Target, a helix-turn-helix DNA binding domain protein: MAPTDDAPRHPSVQHTLELLSSSDELLAKYLAGVPFSGQEQVVRSVNYTAQEVAQHLSDGPELAAGLRKLLEARDCFERQAQIDADG

Starting nanobody: QWQLVESGGGLVQAGGSLRLSCTASGFTSRIKIMGWYRQTAGNEREWVAFILSSGKLYYADSVEGRFTISRDNAKNTVYLQMNSLKPEDTAVYYCAALAQNRRTFIDILYWGQGTPVTVSS

Structure prediction before any mutation:
């Protein structure tokens, strides 16, 4: 059972969700209607997934671990996007 | 509950100036971006300007050099100084705030009610 909407989450979950949040600059670009690069799309997709998962799951060791693994996966995808851009 | 309250709209002659204000209150979420959109009849809302929590500023090409966005953090208020106004600037101006839920980190865009601006030739 989740606490109230005002309550912060457990620090282990909250810290990783902060890292999986889109930057203010990326969000401004989205809101201004500027097209995303492929790398930007990948980052946004992973970050959105983290937010959706956290919306439906309570804090606990499995959520914290899953979010850390998702962050590691995002790092891999960003590296592949860079390789693709470099040709 | 949360509110975005705009003021400062009105009728002005071309070449004139107006200053719009938007005060945010009652937000439990973290406000990350505030700014302005505008809408003419029969069209979708058009982005005008943003100020990020960092203080970084962004402007649409059509208003850059004429409009200035600024913030007073003590009043939780954002301003849009509109100079050298043209009839094409006639629109309903909407304050917008992007705020992040503290539990899920989902970003939600919130809208004010709009303040009409008419620029006569």
């Amino acid at each position: 059972m989740a606490p109230t909407d005002d309550a912060p989450r457990h620090p282990s979950v909250q810290h990783t969700l902060e890292l999986l949040s889109s930057s203010d600059e990326l969000l401004a670009k989205y809101l201004a209607g500027v097209p995303f690069s492929g790398q930007e799309q990948v980052v946004r997709s992973v970050n959105y997934t983290a937010q959706e998962v956290a919306q439906h799951l309570s804090d606990g060791p499995e959520l914290a671990a899953g979010l850390r693994k998702l962050l590691e996966a995002r790092d891999c995808f960003e590296r592949q996007a860079q390789i693709d851009a470099d040709g | 509950q949360w509110q975005l309250v705009e003021s400062g709209g009105g009728l002005v002659q071309a070449g004139g100036s107006l200053r719009l204000s938007c005060t945010a209150s009652g937000f439990t979420s973290r406000i990350k971006i505030m700014g302005w959109y505008r809408q003419t009849a029969g069209n979708e809302r058009e982005w005008v300007a943003f100020i990020l929590s960092s203080g970084k500023l962004y402007y649409a090409d059509s208003v850059e050099g004429r409009f200035t966005i600024s913030r007073d953090n003590a009043k939780n208020t954002v301003y849009l100084q509109m100079n050298s106004l043209k009839p094409e600037d006639t629109a309903v101006y909407y304050c917008a705030a992007l705020a992040q839920n503290r539990r899920t980190f989902i970003d939600i865009l919130y809208w004010g009610q709009g303040t009409p601006v008419t620029v006569s030739s």

The site on the target combines a hydrophobic helical patch (L27, A28, L31, A32), the adjacent acidic D24 and E25, helical surfaces around L17 and Q51, and loops spanning T4 to R9 and S21 to S23. Numbering is sequential along each chain and follows no antibody scheme. All structures, and all calls on whether a swap strengthens, weakens or maintains binding, are computed rather than measured. Each swap is made on the current lead and compared with it.

Round 1 tries F105->M in CDR3, which is predicted to be neutral. Methionine loses the ring's contact with target Q14 but still lies against L17 and E18 and keeps the backbone hydrogen bond to Q51. The starting design remains the current lead.

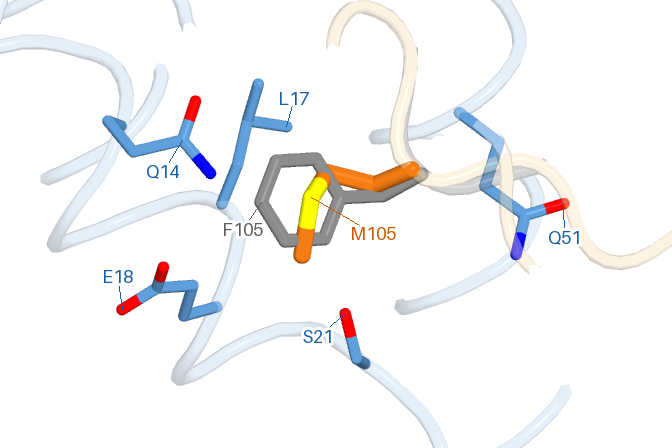
F105->M near target Q14, L17, E18 and Q51, with the old side chain gray, the new one orange and target residues blue. Dashes in these pictures mark polar contacts in a single prediction; the description keeps to bonds found in a majority of the models.

In round 2, K56->R in CDR2 leaves predicted affinity about the same. Both side chains only graze target E25, which probably makes the choice between these positive charges unimportant. K56 stays.

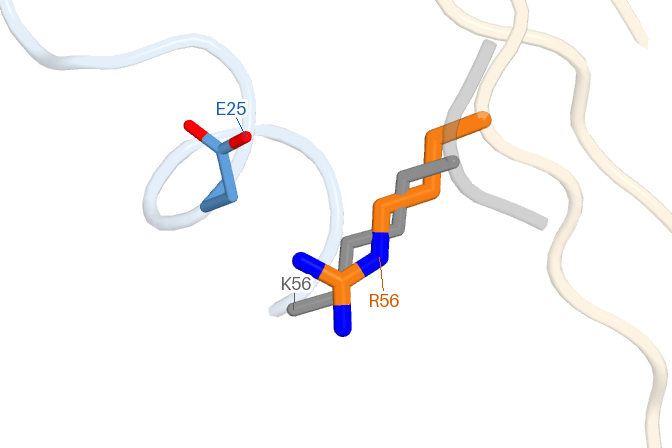
K56->R beside target E25.

Round 3 brings T28->S in CDR1, predicted to be harmless. Threonine rests against target D6, while serine, a methyl group smaller, has no lasting contact. That contact seems to contribute little, though T28 is retained.

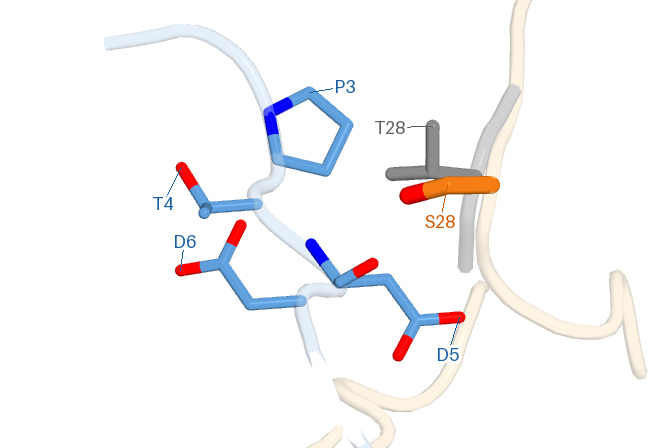
T28->S with target P3 to D6.

F50->I in CDR2, round 4, is predicted to be neutral. Phenylalanine covers target A28, L31 and A32, whereas isoleucine reaches only L31. Among other shifts, binder I33 picks up L31, which may offset the loss. The current lead keeps F50.

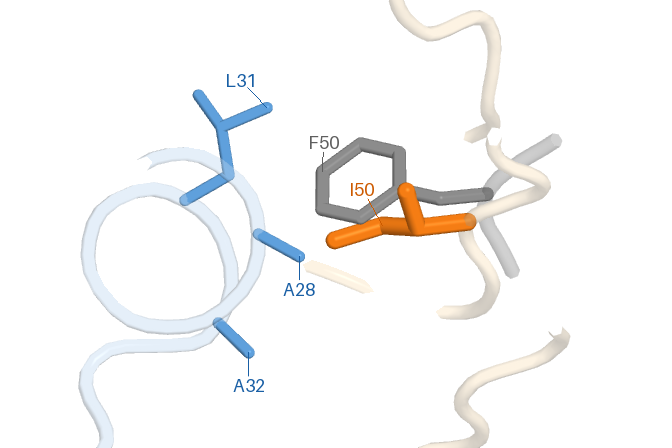
F50->I facing target A28, L31 and A32.

Round 5 tests I106->N in CDR3, with little change in predicted affinity. Isoleucine sits against target Q51 and Q55; asparagine gives up Q51 but hydrogen-bonds to Q55. The trade appears even, and the swap is not kept.

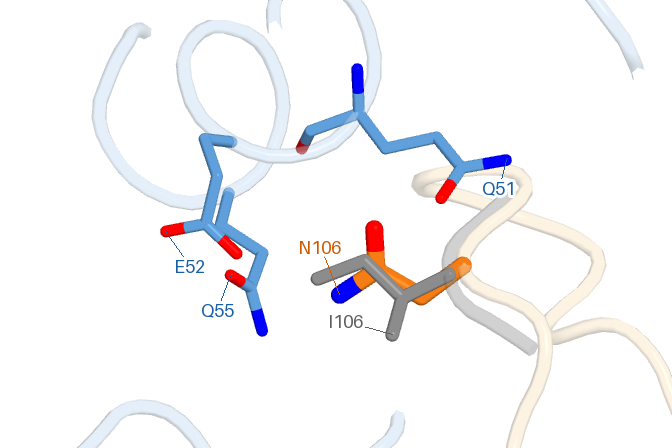
I106->N near target Q51, E52 and Q55.

In round 6, D107->E in CDR3 is predicted to improve binding. Both residues touch target L27, but glutamate, one methylene longer, also hydrogen-bonds to Q51. That reach plausibly outweighs the loss of binder K32's bond to the target S22 backbone. E107 enters the current lead.

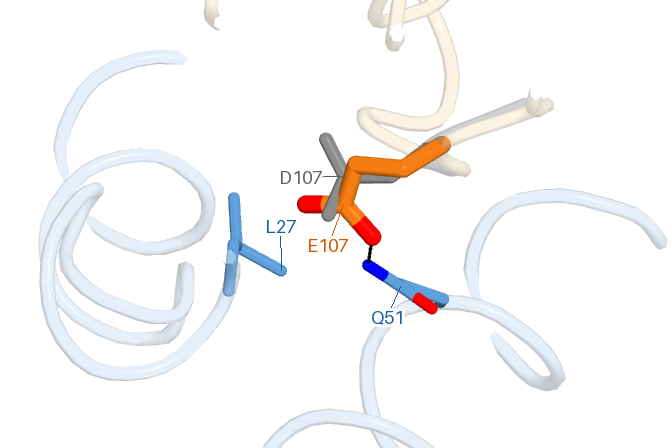
D107->E with target L27 and Q51.

Round 7 tries R103->L in CDR3, and predicted affinity is lower. Arginine runs along target D5, D6, A7 and R9 and hydrogen-bonds to the A7 backbone. Leucine touches D6, A7 and P8, but its side chain cannot donate a hydrogen bond. This seems to cost more than is gained by removing a positive charge near target R9, so R103 stays.

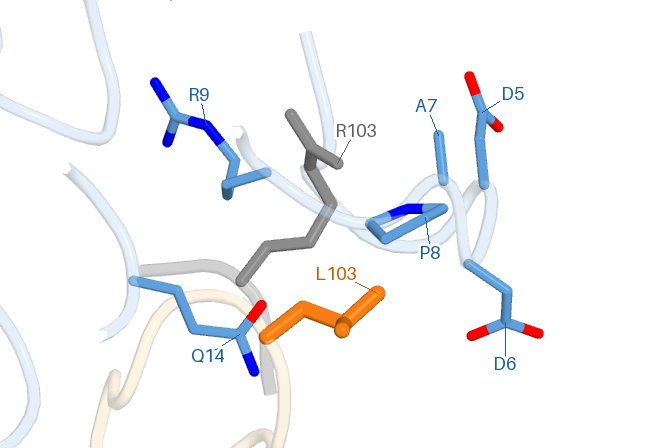
R103->L along target D5 to R9.

T104->Q in CDR3, round 8, is predicted to be deleterious. Either residue contacts target Q55, but with glutamine, neighbouring binder R103 loses its bond to the target A7 backbone. Replacing the compact, branched threonine may alter how the loop presents that arginine. The swap is dropped.

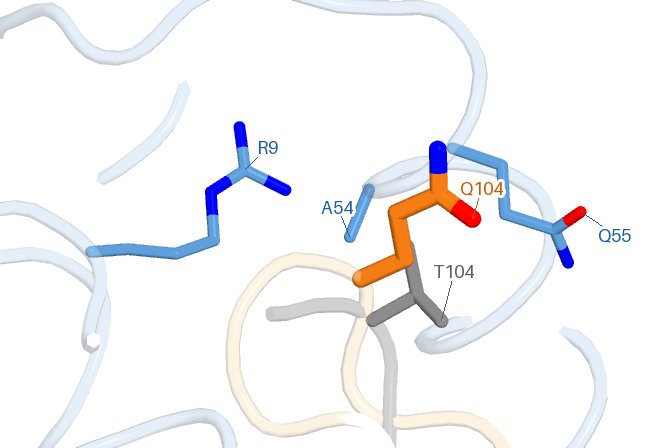
T104->Q near target R9, A54 and Q55.

Round 9 tests L109->I in CDR3, predicted to be harmless. Leucine lies against target L31, while isoleucine, branching closer to the backbone, only brushes it. The looser fit appears tolerable, but L109 remains.

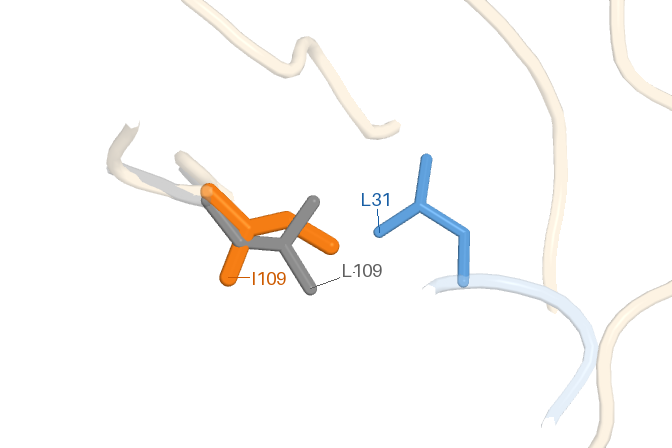
L109->I beside target L31.

With T28->I in CDR1, round 10, predicted affinity is essentially unchanged. Isoleucine meets target D6 as threonine does. Together with the serine result, this suggests an undemanding position, and T28 stays.

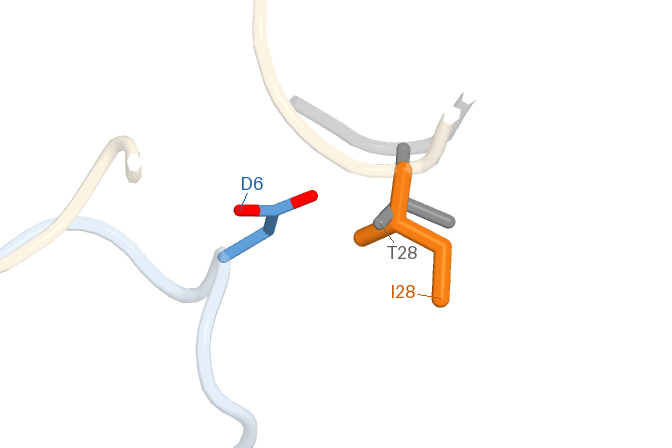
T28->I beside target D6.

Round 11 brings Y58->V in CDR2, which is predicted to be beneficial. Tyrosine leans on target A28; valine makes no persistent target contact, and binder L52 meets A28 instead. Removing the ring may let CDR2 settle differently, but the contacts do not clearly explain the gain. V58 is carried forward with E107.

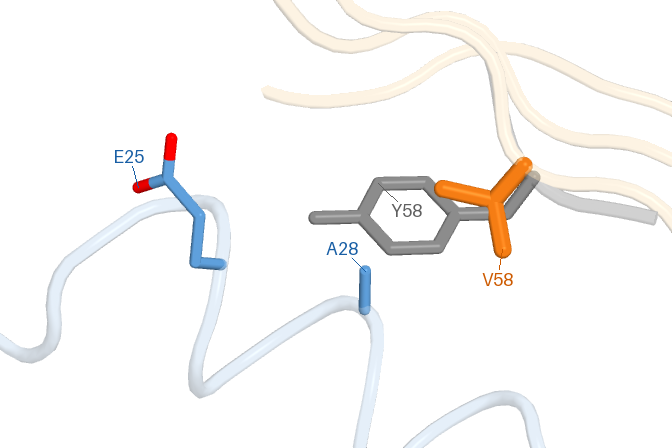
Y58->V with target E25 and A28.

In round 12, E107->I in CDR3 is predicted to impair binding. Isoleucine preserves the contact with target L27 but cannot hydrogen-bond to Q51, and the losses elsewhere include binder R103's bond to target A7. Both aspartate and isoleucine lack the Q51 bond, suggesting that this position benefits from length and a polar tip together. E107 is retained.

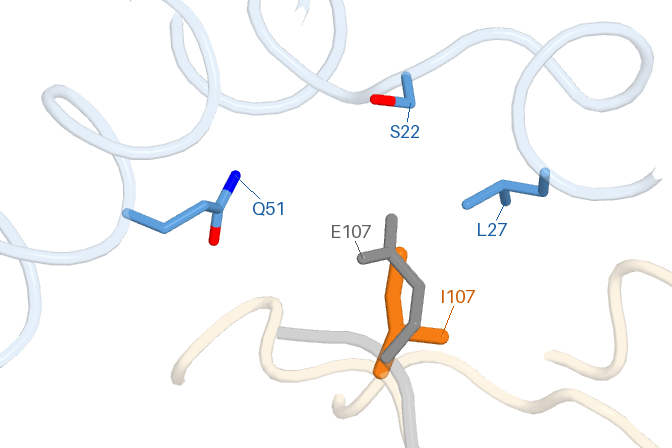
E107->I near target S22, L27 and Q51.

Round 13 tries K32->R in CDR1, and predicted affinity is higher. Arginine keeps lysine's salt bridge to target D24 while adding a hydrogen bond to the S22 backbone and contact with L27. Its broad guanidinium group probably serves the acid and the backbone more easily at once. New hydrogen bonds also link the binder S53 backbone to target D24 and binder Q100 to target S21, although binder L52 leaves target E25 and A28. R32 joins the current lead.

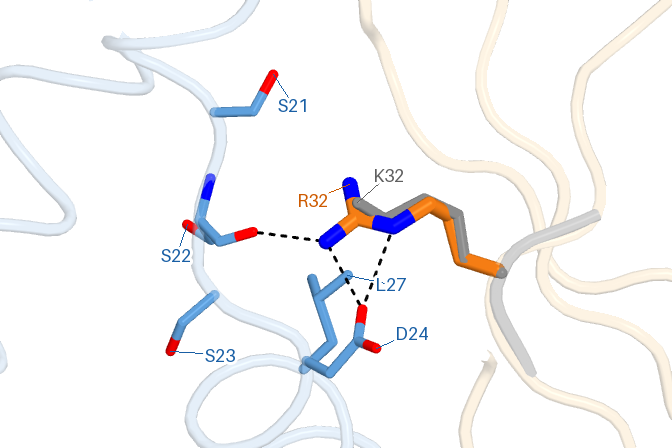
K32->R with target S21 to D24 and L27.

R103->W in CDR3, round 14, is predicted to be strongly harmful. In the current lead, R103 hydrogen-bonds to the backbone of target A7 and P8, and through its own backbone to R9. Tryptophan replaces these with a bond to the D6 backbone and lies against D6, A7, P8 and Q14. Farther away, binder R32 loses target L27 and binder S53 loses its backbone bond to D24, so the bulky ring may shift the whole nanobody. The swap is discarded.

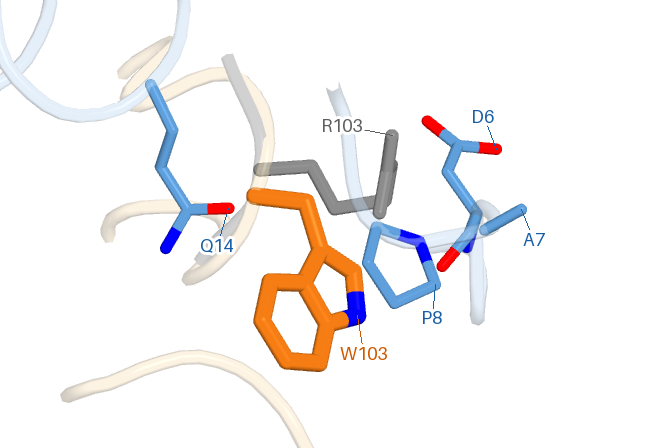
R103->W near target D6, A7, P8 and Q14, with the old binder laid onto the new pose.

Round 15 tests S53->H in CDR2, predicted to be neutral. The serine hydroxyl's hydrogen bond to target D24 disappears, but the backbone bond survives and binder L52 regains target E25. The hydroxyl seems dispensable in this setting, though S53 stays.

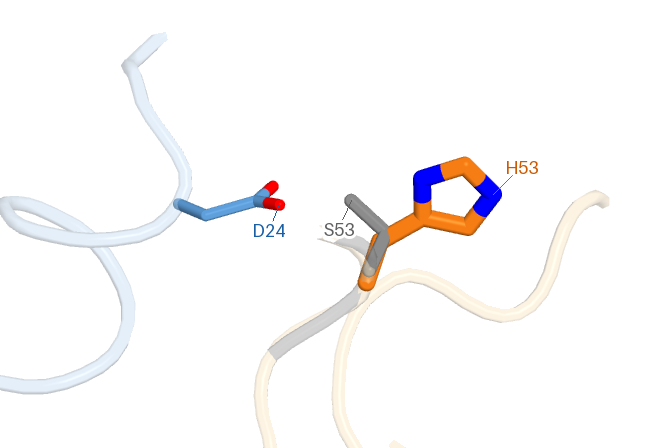
S53->H beside target D24.

In round 16, L98->Y in CDR3 is predicted to be deleterious. Tyrosine keeps leucine's contacts with target L27 and L31 and adds Y30, so the contacts alone do not explain the drop. A larger ring with a polar hydroxyl may fit this hydrophobic patch less comfortably. L98 is kept.

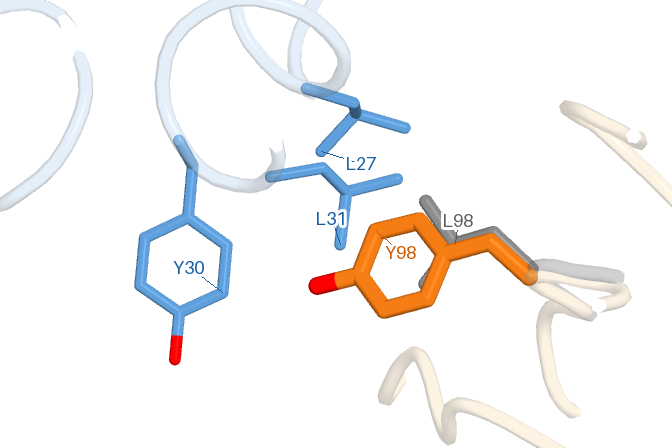
L98->Y facing target L27, Y30 and L31.

Round 17 brings L52->M in CDR2, and predicted affinity holds about level. Methionine keeps target D24 and extends to A28. Binder S54 gains a hydrogen bond to target D24 as binder S53 loses its backbone bond there, changes that may cancel. L52 remains.

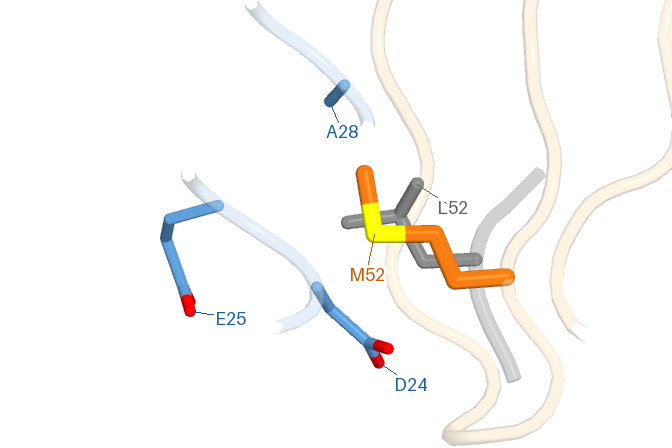
L52->M with target D24, E25 and A28.

The best design overall is K32->R + Y58->V + D107->E, with much higher predicted affinity than the start and a confidently modelled interface.

Final nanobody: QWQLVESGGGLVQAGGSLRLSCTASGFTSRIRIMGWYRQTAGNEREWVAFILSSGKLVYADSVEGRFTISRDNAKNTVYLQMNSLKPEDTAVYYCAALAQNRRTFIEILYWGQGTPVTVSS

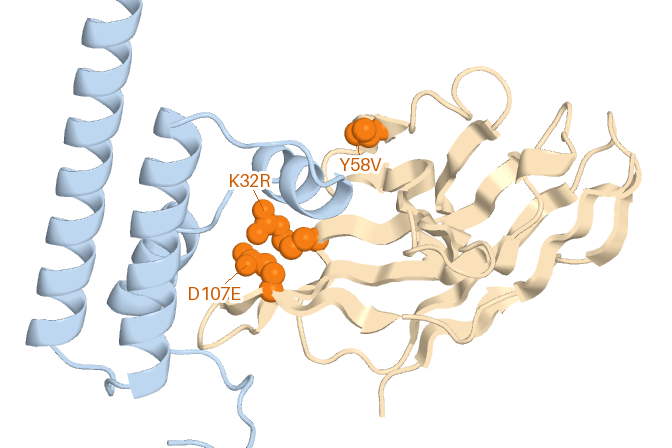
The final complex, with the target pale blue, the binder pale orange and the side chains of K32->R + Y58->V + D107->E as orange spheres.

Against this target, the predictions favor a hydrophobic centre flanked by long side chains that form specific hydrogen bonds. Binder I33, F50, L98 and L109 cover the target patch from L27 to A32, while framework Y37 and W47 bond to its backbone. Around that centre, the preferred residues are arginine at 32 for target D24 and the S22 backbone, glutamate at 107 for target Q51, and arginine at 103 for the target's A7 to R9 loop, despite the nearby like charge. Threonine is favored over glutamine at 104, and valine over tyrosine at 58.

Binder positions 28, 50, 52, 53, 56, 105, 106 and 109 tolerate the swaps tried without a predicted gain. The predictions disfavor leucine and especially tryptophan at 103, a short or nonpolar side chain at 107, and tyrosine at 98, even though it touches more of the target.